# Side-chain swaps in a nanobody against a DUF3347 domain-containing protein

The target was a DUF3347 domain-containing protein from Bacteroidota.

Target sequence: MKNCMKSIVVIFVFLVGLQHVNAQETVLKEVLLTTLNSVNELDLSNLKTEDLMEYNTGLTDRIYEILESDKVEKEKVEAMKILSNDTERDLTDLLGKKMHKKYVKLMEDQLKPLIKKDKTLKHLF

Starting nanobody, numbered sequentially along the chain: QVQLQESGGGLVQAGGSLRLSCAASGRTDSIDIVAWFRQTPGKEREFVAAIIWHNGITLYADSVKGRLTISRGNAKNTVSLQMNVLKPDDTAVYYCAAIELTGRGPYYYWGQGTQVTVSS

Predicted complex (target, then binder):
């Protein structure tokens, strides 16, 4: 259970859910992207920050492609698991192991107050 | 339920300023995000600015960055949108939205809107 919170993608899914999204979801997408890019506490170089922000834009787009798809819940879960594995590898490569762990913890802390609202997502983890 | 009331709209010359306010009542403990949207006739509502309630993080549409500022208002359960250096393109009905995250997606509560008109 705590181990499922080691992934940025999983945190994202707990926040937004797996339901079909509509045009008004643009606000939530932007809120999550802005949060993912809120890394002042991590003391990253300007180049690393720019690389991370570009990665996060692509990641957010990929998450929302899955959410907006006509896939059934089981297929969305499988797609998110694959994306989660890829994302954890990519962020480890980009940030290094130590900084990636700090980043995930920072994101968990920022978003955790919102996560307890959806009991239907427990089956993912 | 959450009820929202916008105020502060009006007519202003280009380059001028307005301050919009949004007062929330009802189940305000359930609000996770407060946002402003705007809409011109014949177009979809477009995002303007938002504030995440628990941590105060703000975000803005690119078209308004540096000119508009969202903040918590002076009164309890209020949000303000300070609008500076207004342009005719900012003319729209501005809507306040409260967003409750339910884990099955967001639920939106909408105000009735306030007209902002910027003359050239």
């Amino acid at each position: 259970m705590k181990n499922c919170m080691k992934s940025i993608v999983v945190i994202f899914v707990f926040l937004v859910g797996l339901q079909h999204v509509n045009a008004q979801e643009t606000v939530l997408k932007e809120v999550l992207l802005t949060t993912l890019n809120s890394v002042n506490e991590l003391d990253l170089s300007n180049l690393k920050t720019e690389d991370l922000m570009e990665y996060n834009t692509g990641l957010t787009d990929r998450i929302y492609e899955i959410l907006e798809s006509d896939k059934v819940e089981k297929e969305k879960v499988e797609a998110m698991k694959i994306l989660s594995n890829d994302t954890e590898r990519d962020l480890t490569d980009l940030l290094g192991k130590k900084m990636h762990k700090k980043y995930v913890k920072l994101m968990e802390d920022q978003l955790k107050p919102l996560i307890k609202k959806d009991k239907t997502l427990k089956h993912l983890f | 339920q959450v009820q929202l009331q916008e105020s502060g709209g009006g007519l202003v010359q280009a380059g001028g300023s307005l301050r919009l306010s949004c007062a929330a009542s009802g189940r305000t403990d359930s609000i996770d995000i407060v946002a402003w949207f705007r809409q011109t006739p014949g177009k979809e509502r477009e995002f303007v600015a938002a504030i995440i309630w628990h941590n105060g993080i703000t975000l803005y549409a690119d078209s308004v960055k540096g000119r508009l500022t969202i903040s918590r208002g002076n009164a309890k359960n209020t949000v303000s949108l300070q609008m500076n250096v207004l342009k005719p393109d900012d003319t729209a009905v501005y809507y306040c939205a409260a967003i409750e995250l339910t884990g099955r997606g967001p639920y939106y509560y909408w105000g009735q809107g306030t007209q902002v008109t910027v003359s050239s």

All structures and binding effects described here were computed, and none was measured.

## Trial 1: L101V

The L101V swap in the nanobody's CDR3 left predicted affinity about the same. The leucine had rested against target L15, L28 and L114, whereas the shorter valine reached only L15. Giving up hydrophobic contact would normally carry a cost, so the contacts did not explain this tolerance. The starting design remained the current lead.

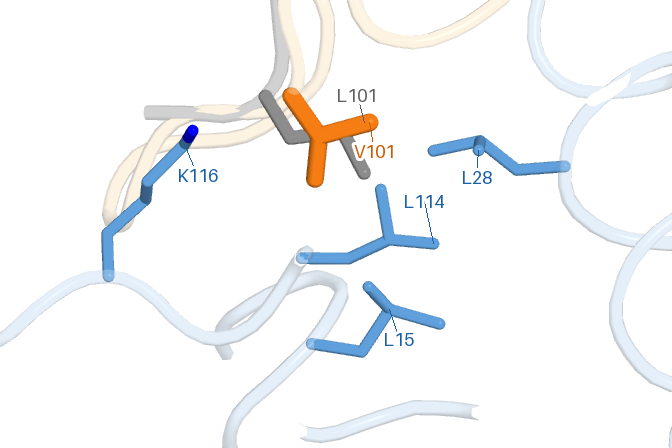
L101V near target L15, L28, L114 and K116, with the old side chain in gray, the new one in orange and target residues in blue. Dashes in these pictures mark polar contacts in a single prediction; some don't hold up in repeat predictions, and the text doesn't count them.

## Trial 2: P106E

With P106E, also in CDR3, the design ranked better. The proline had lain against target E25 and L28, and the glutamate kept only the L28 contact. Its methylene groups could plausibly cover that leucine while leaving the charged tip exposed, but no new interaction accounted for the gain. This variant became the current lead.

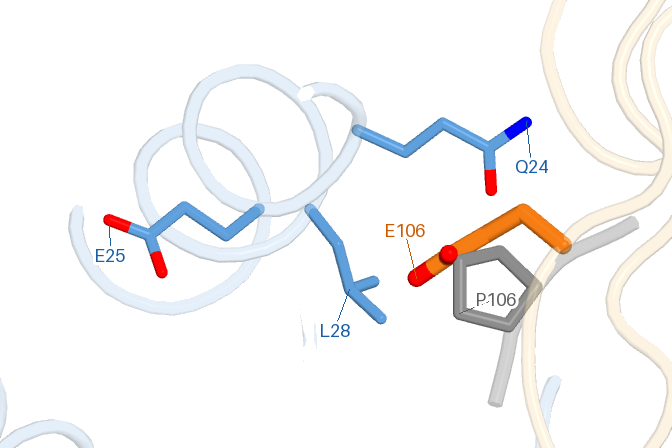
P106E with target Q24, E25 and L28.

## Trial 3: I33Y

Replacing the nanobody's I33 with tyrosine was predicted to diminish binding sharply. This CDR1 isoleucine had sat against V31 on a target helix. The variant could not be placed on the target with confidence, so the tyrosine's contacts were unknown. A large ring with a polar hydroxyl may have fitted poorly where a compact aliphatic side chain had been. The swap was discarded.

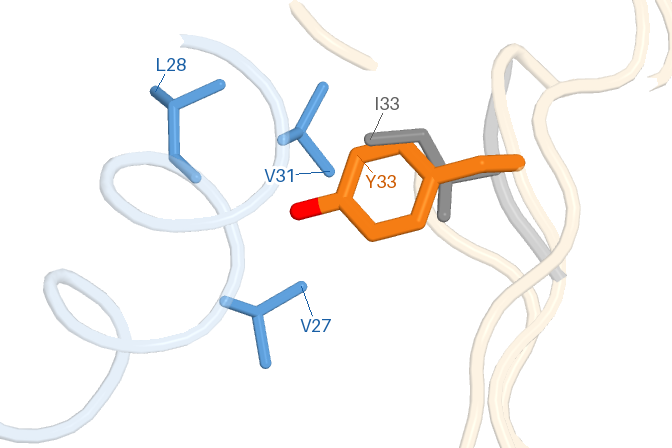
I33Y with target V27, L28 and V31, the variant laid onto the earlier design's pose.

## Trial 4: I33V and Y108E

Together, I33V in CDR1 and Y108E in CDR3 ranked far worse than the current lead. Nanobody I33 had contacted target V31, and nanobody Y108 had contacted target Q24, but the variant yielded no reliable complex. Valine offered less nonpolar surface than isoleucine, and glutamate put a charge in place of an aromatic face. Either change could have been responsible, and neither was kept.

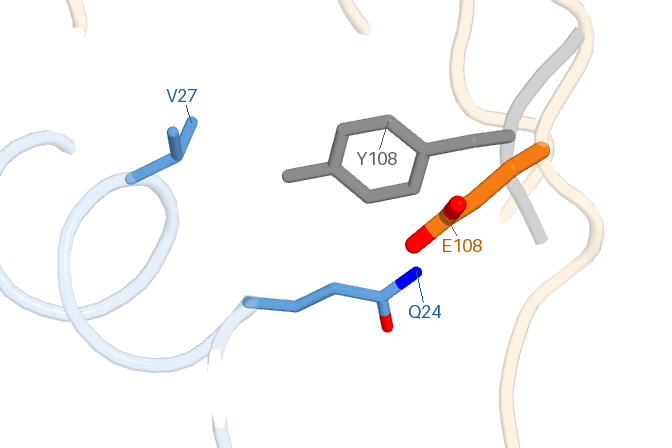
Y108E with target Q24 and V27, the variant laid onto the earlier design's pose.

## Trial 5: R104E

Predicted affinity rose with R104E, a charge reversal in CDR3. In the current lead, the arginine had formed a salt bridge with target D118, while the glutamate had no lasting partner on the target.

The nanobody also settled into a different position. Its H54 moved a hydrogen bond from the backbone of target Q110 to that of D109, while lying against Q110. Its D32 traded target L114 for P113, and its I52 lost contact with L114. The gain may have come from this rearrangement, since the glutamate contributed no direct contact. R104E was carried forward.

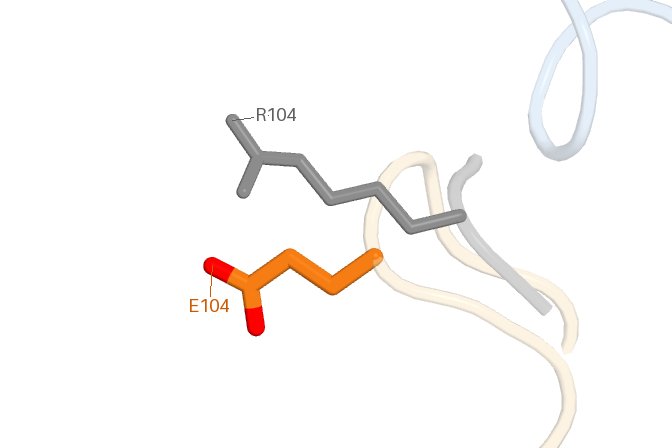
R104E, with the old nanobody laid onto the new pose and no target residue close enough to be drawn.

## Trial 6: D29S and Y108W

The pairing of D29S in CDR1 with Y108W in CDR3 was computed to be favorable. Neither aspartate nor serine at nanobody position 29 engaged the target consistently. At position 108, tyrosine had met only target Q24, whereas tryptophan extended to V27 on the next turn of the helix. The broader ring's coverage of a hydrophobic residue was a plausible source of the gain, although the swaps were not tested separately. Both entered the current lead.

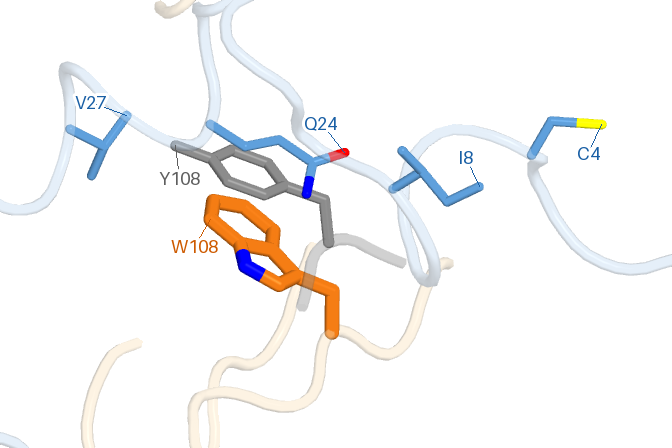
Y108W with target C4, I8, Q24 and V27.

## Trial 7: L59E and T102S

Predicted affinity fell steeply when L59E in CDR2 was combined with T102S in CDR3. Nanobody L59 had spanned target E30, V31 and T34. The glutamate still touched T34 and hydrogen-bonded to it, but lost V31 and brought its negative charge close to E30. At nanobody position 102, threonine and serine both only grazed target K116 and K117.

The binding orientation changed as well, and nanobody D32 left target P113. Charge repulsion and lost hydrophobic contact at position 59 seemed the likeliest causes, though T102S could not be excluded. The pair was dropped.

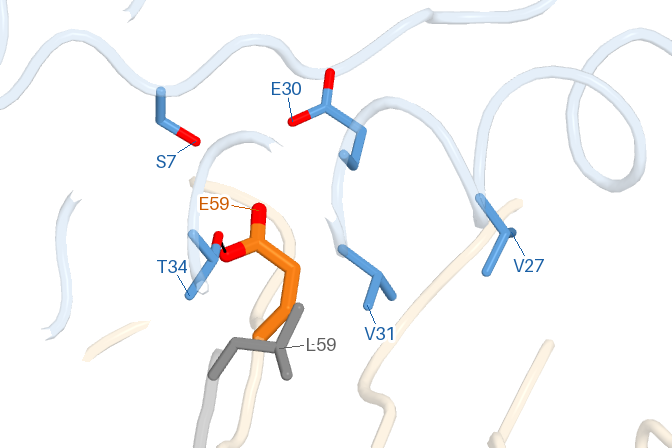
L59E with target S7, V27, E30, V31 and T34.

## Trial 8: Y107A

The Y107A variant ranked about level with the current lead. Neither the tyrosine nor the alanine at this CDR3 position maintained contact with the target, which probably explained why a whole ring could be removed with so little effect. The current lead kept its tyrosine.

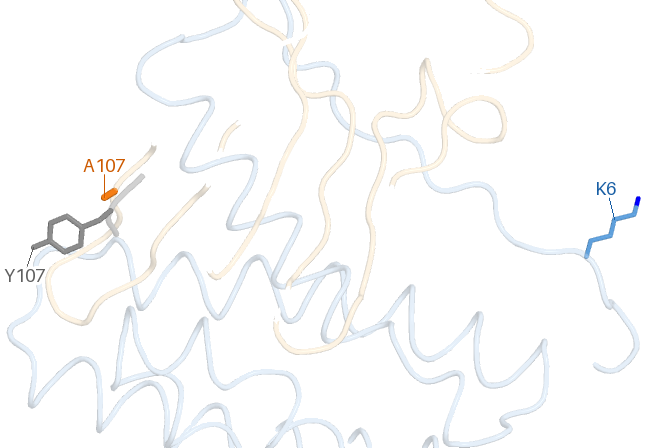
Y107A with target K6.

## Trial 9: H54Q and G103D

Introducing H54Q in CDR2 and G103D in CDR3 was predicted to boost binding. The histidine had rested against target D109 and P113. Glutamine preserved the P113 contact and hydrogen-bonded to the backbone of D109, perhaps because its flexible amide could reach the carbonyl more readily.

At nanobody position 103, glycine and aspartate made the same backbone-to-backbone hydrogen bond with target K116. The added negative charge may have suited this lysine-rich helix, but no salt bridge from the aspartate appeared. Elsewhere, nanobody D32 lost a contact with target P113. The benefit could not be assigned to either swap alone, and both were carried forward.

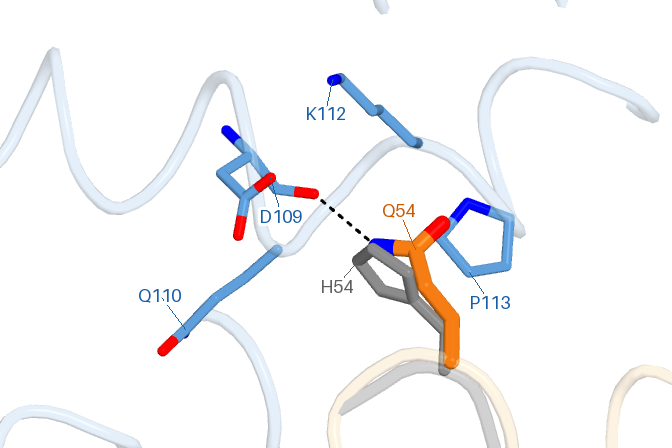
H54Q with target D109, Q110, K112 and P113.

## Trial 10: E106W

E106W in CDR3 was computed to be strongly unfavorable. By this stage, the nanobody's E106 lay against target L28 and K117 and formed a salt bridge with the lysine. The tryptophan variant had no dependable modelled binding position. Tryptophan could not supply the charge pairing, and it may have been too bulky for a site that had accommodated proline and glutamate. E106 was retained.

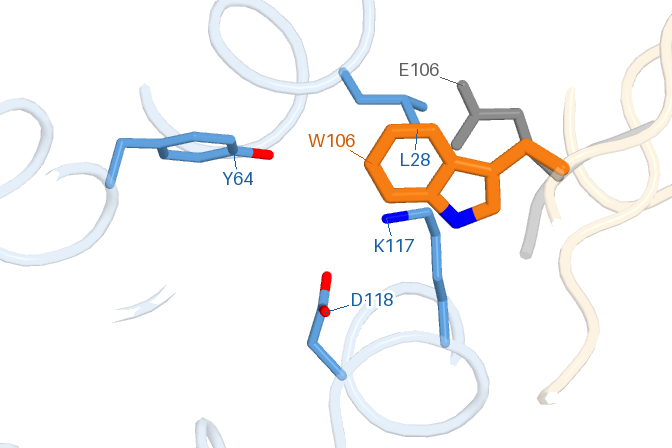
E106W with target L28, Y64, K117 and D118, the variant laid onto the earlier design's pose.

## Trial 11: D32E and T58Y

A design carrying D32E in CDR1 and T58Y in CDR2 ranked much worse. Nanobody D32 had formed a salt bridge with target K116, which the longer glutamate preserved while also touching P113. Threonine and tyrosine at nanobody position 58 each made only marginal contact with target T34.

The losses lay elsewhere: nanobody Q54 no longer hydrogen-bonded to the backbone of target D109, and nanobody I57 separated from target Q110. One or both larger side chains may have disturbed the seating of CDR2. The current lead was unchanged.

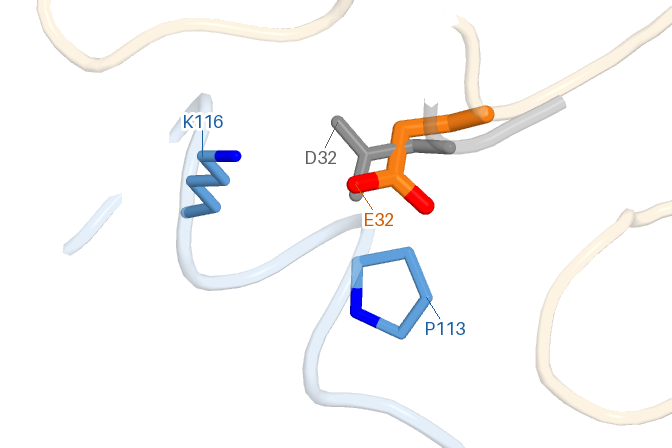
D32E with target P113 and K116.

## Trial 12: L59V and W108T

Combining L59V in CDR2 with W108T in CDR3 caused a large fall in predicted affinity. Valine kept the leucine's contacts with target E30, V31 and T34. Threonine hydrogen-bonded to target Q24 but did not reproduce the tryptophan's coverage of Q24 and V27, and nanobody E106 lost touch with target L28. This pattern suggested that a small polar group was a poor substitute for the ring, although the shorter side chain at position 59 may also have contributed. Neither swap was adopted.

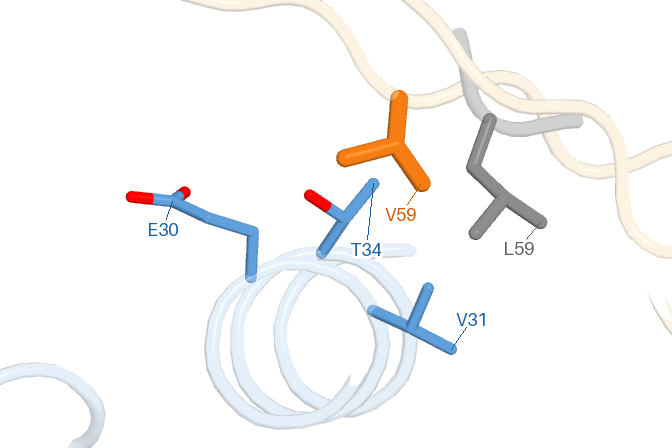
L59V with target E30, V31 and T34.

## Trial 13: L101I

The CDR3 swap L101I was predicted to diminish binding greatly. In the current lead, the leucine nestled among target L28, P113, L114 and K117, linking two helical segments. Isoleucine retained only K117, and the nanobody moved on the target.

Branching closer to the backbone may have prevented the same fit. Valine, which branches in the same place, had been tolerated in the starting design, but position 101 then had a partly different set of neighbors. Any need for leucine therefore appeared specific to the later interface. L101 stayed.

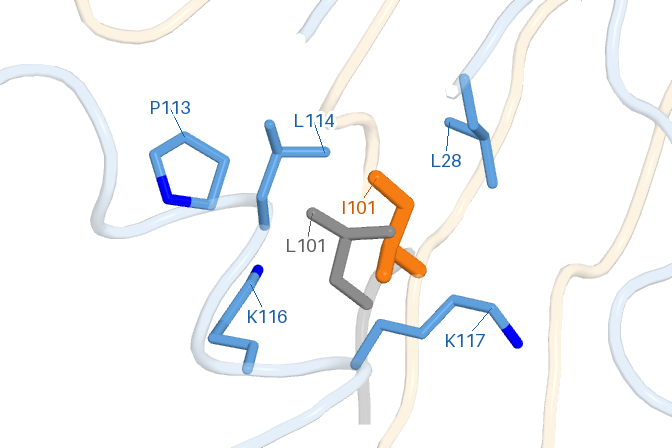
L101I with target L28, P113, L114, K116 and K117.

## Trial 14: Q54R and I99F

Q54R in CDR2 and I99F in CDR3 were jointly computed to be highly unfavorable. Nanobody Q54 had hydrogen-bonded to the backbone of target D109 and touched P113, while nanobody I99 had only brushed target V27. No trustworthy complex emerged for the variant. Arginine might have been repelled by target K112 and K116, or phenylalanine might have crowded the interface, but these possibilities could not be separated. Both swaps were set aside.

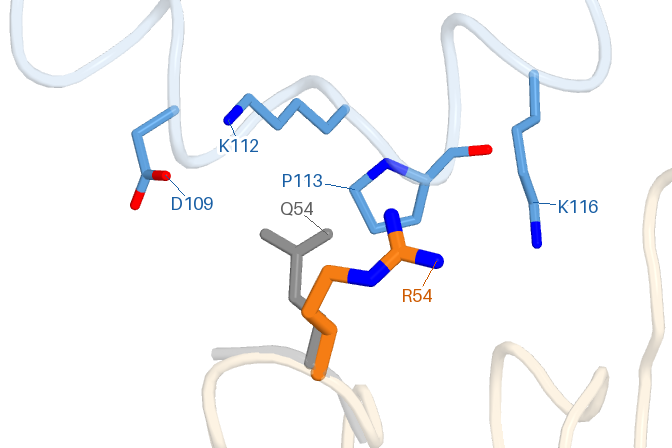
Q54R with target D109, K112, P113 and K116, the variant laid onto the earlier design's pose.

## Trial 15: E106D and W108D

With the CDR3 swaps E106D and W108D, predicted affinity dropped far below that of the current lead. Aspartate at position 106 kept the contact and salt bridge with target K117 but no longer reached L28. Aspartate at position 108 touched target Q24 but not V27.

The nanobody was displaced, and its I33 lost target V31, its L101 lost target L114, and its D103 lost the backbone hydrogen bond with target K116. The surviving salt bridge apparently could not offset these losses. Neither swap was isolated, and neither was kept.

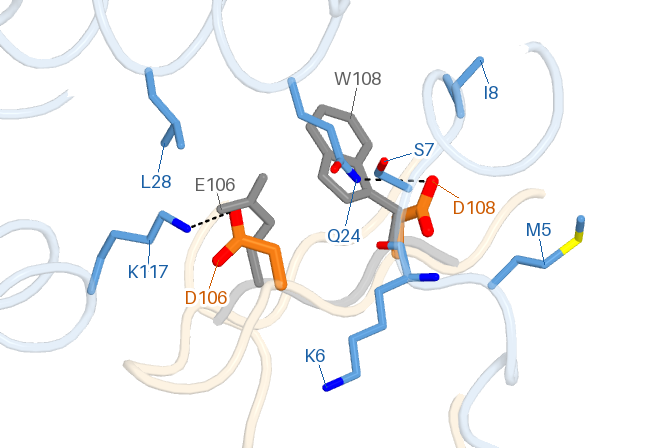
E106D and W108D with target M5, K6, S7, I8, Q24, L28 and K117, the old nanobody laid onto the new pose.

## The best design and the target's preferences

The best design came from trial 9 and carried D29S, H54Q, G103D, R104E, P106E and Y108W. It ranked far better than the starting nanobody, and its interface was predicted with confidence.

Final sequence: QVQLQESGGGLVQAGGSLRLSCAASGRTSSIDIVAWFRQTPGKEREFVAAIIWQNGITLYADSVKGRLTISRGNAKNTVSLQMNVLKPDDTAVYYCAAIELTDEGEYWYWGQGTQVTVSS

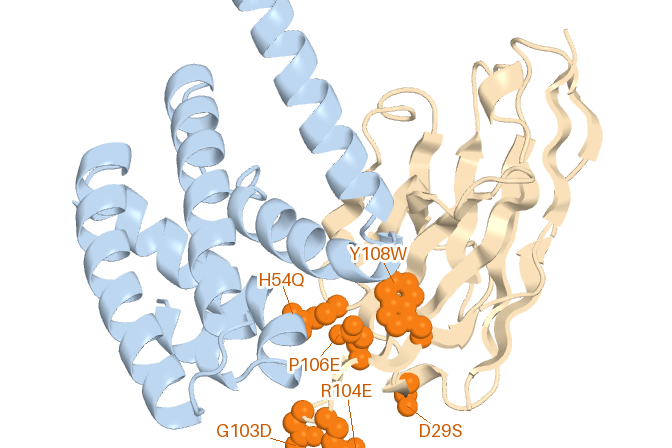
The whole final complex, with the target in pale blue, the nanobody in pale orange and side chains that differ from the start as orange spheres.

The predictions favored nonpolar coverage of the target helix running from A23 to T35. Nanobody I33, I52 and L59 gathered around target V31, while framework F37 and F47 joined W108 at target V27. Nanobody W110 met target Q24, and I57 contacted target T35, S38 and Q110. The preferred side chains were aliphatic at nanobody positions 33 and 59, a broad aromatic at 108, and leucine at 101, between target L28 and L114.

Along the target's D109 to K117 helix, the predictions favored well-placed polar and acidic partners. Nanobody D32 paired with target K116, and E106 paired with target K117 while still reaching L28. Nanobody Q54 and the main chain of D103 hydrogen-bonded to the target backbone. Glutamate was preferred to arginine at nanobody position 104 despite lacking a direct partner, and position 107 tolerated alanine.

The clearest changes to avoid were tyrosine at nanobody position 33, tryptophan at 106 and isoleucine at 101. Paired swaps argued less directly against an acid near target E30, arginine at nanobody position 54, and small polar or acidic residues at 108. Overall, the predictions favored hydrogen bonds and salt bridges that left the hydrophobic contacts with target V27, L28 and V31 intact.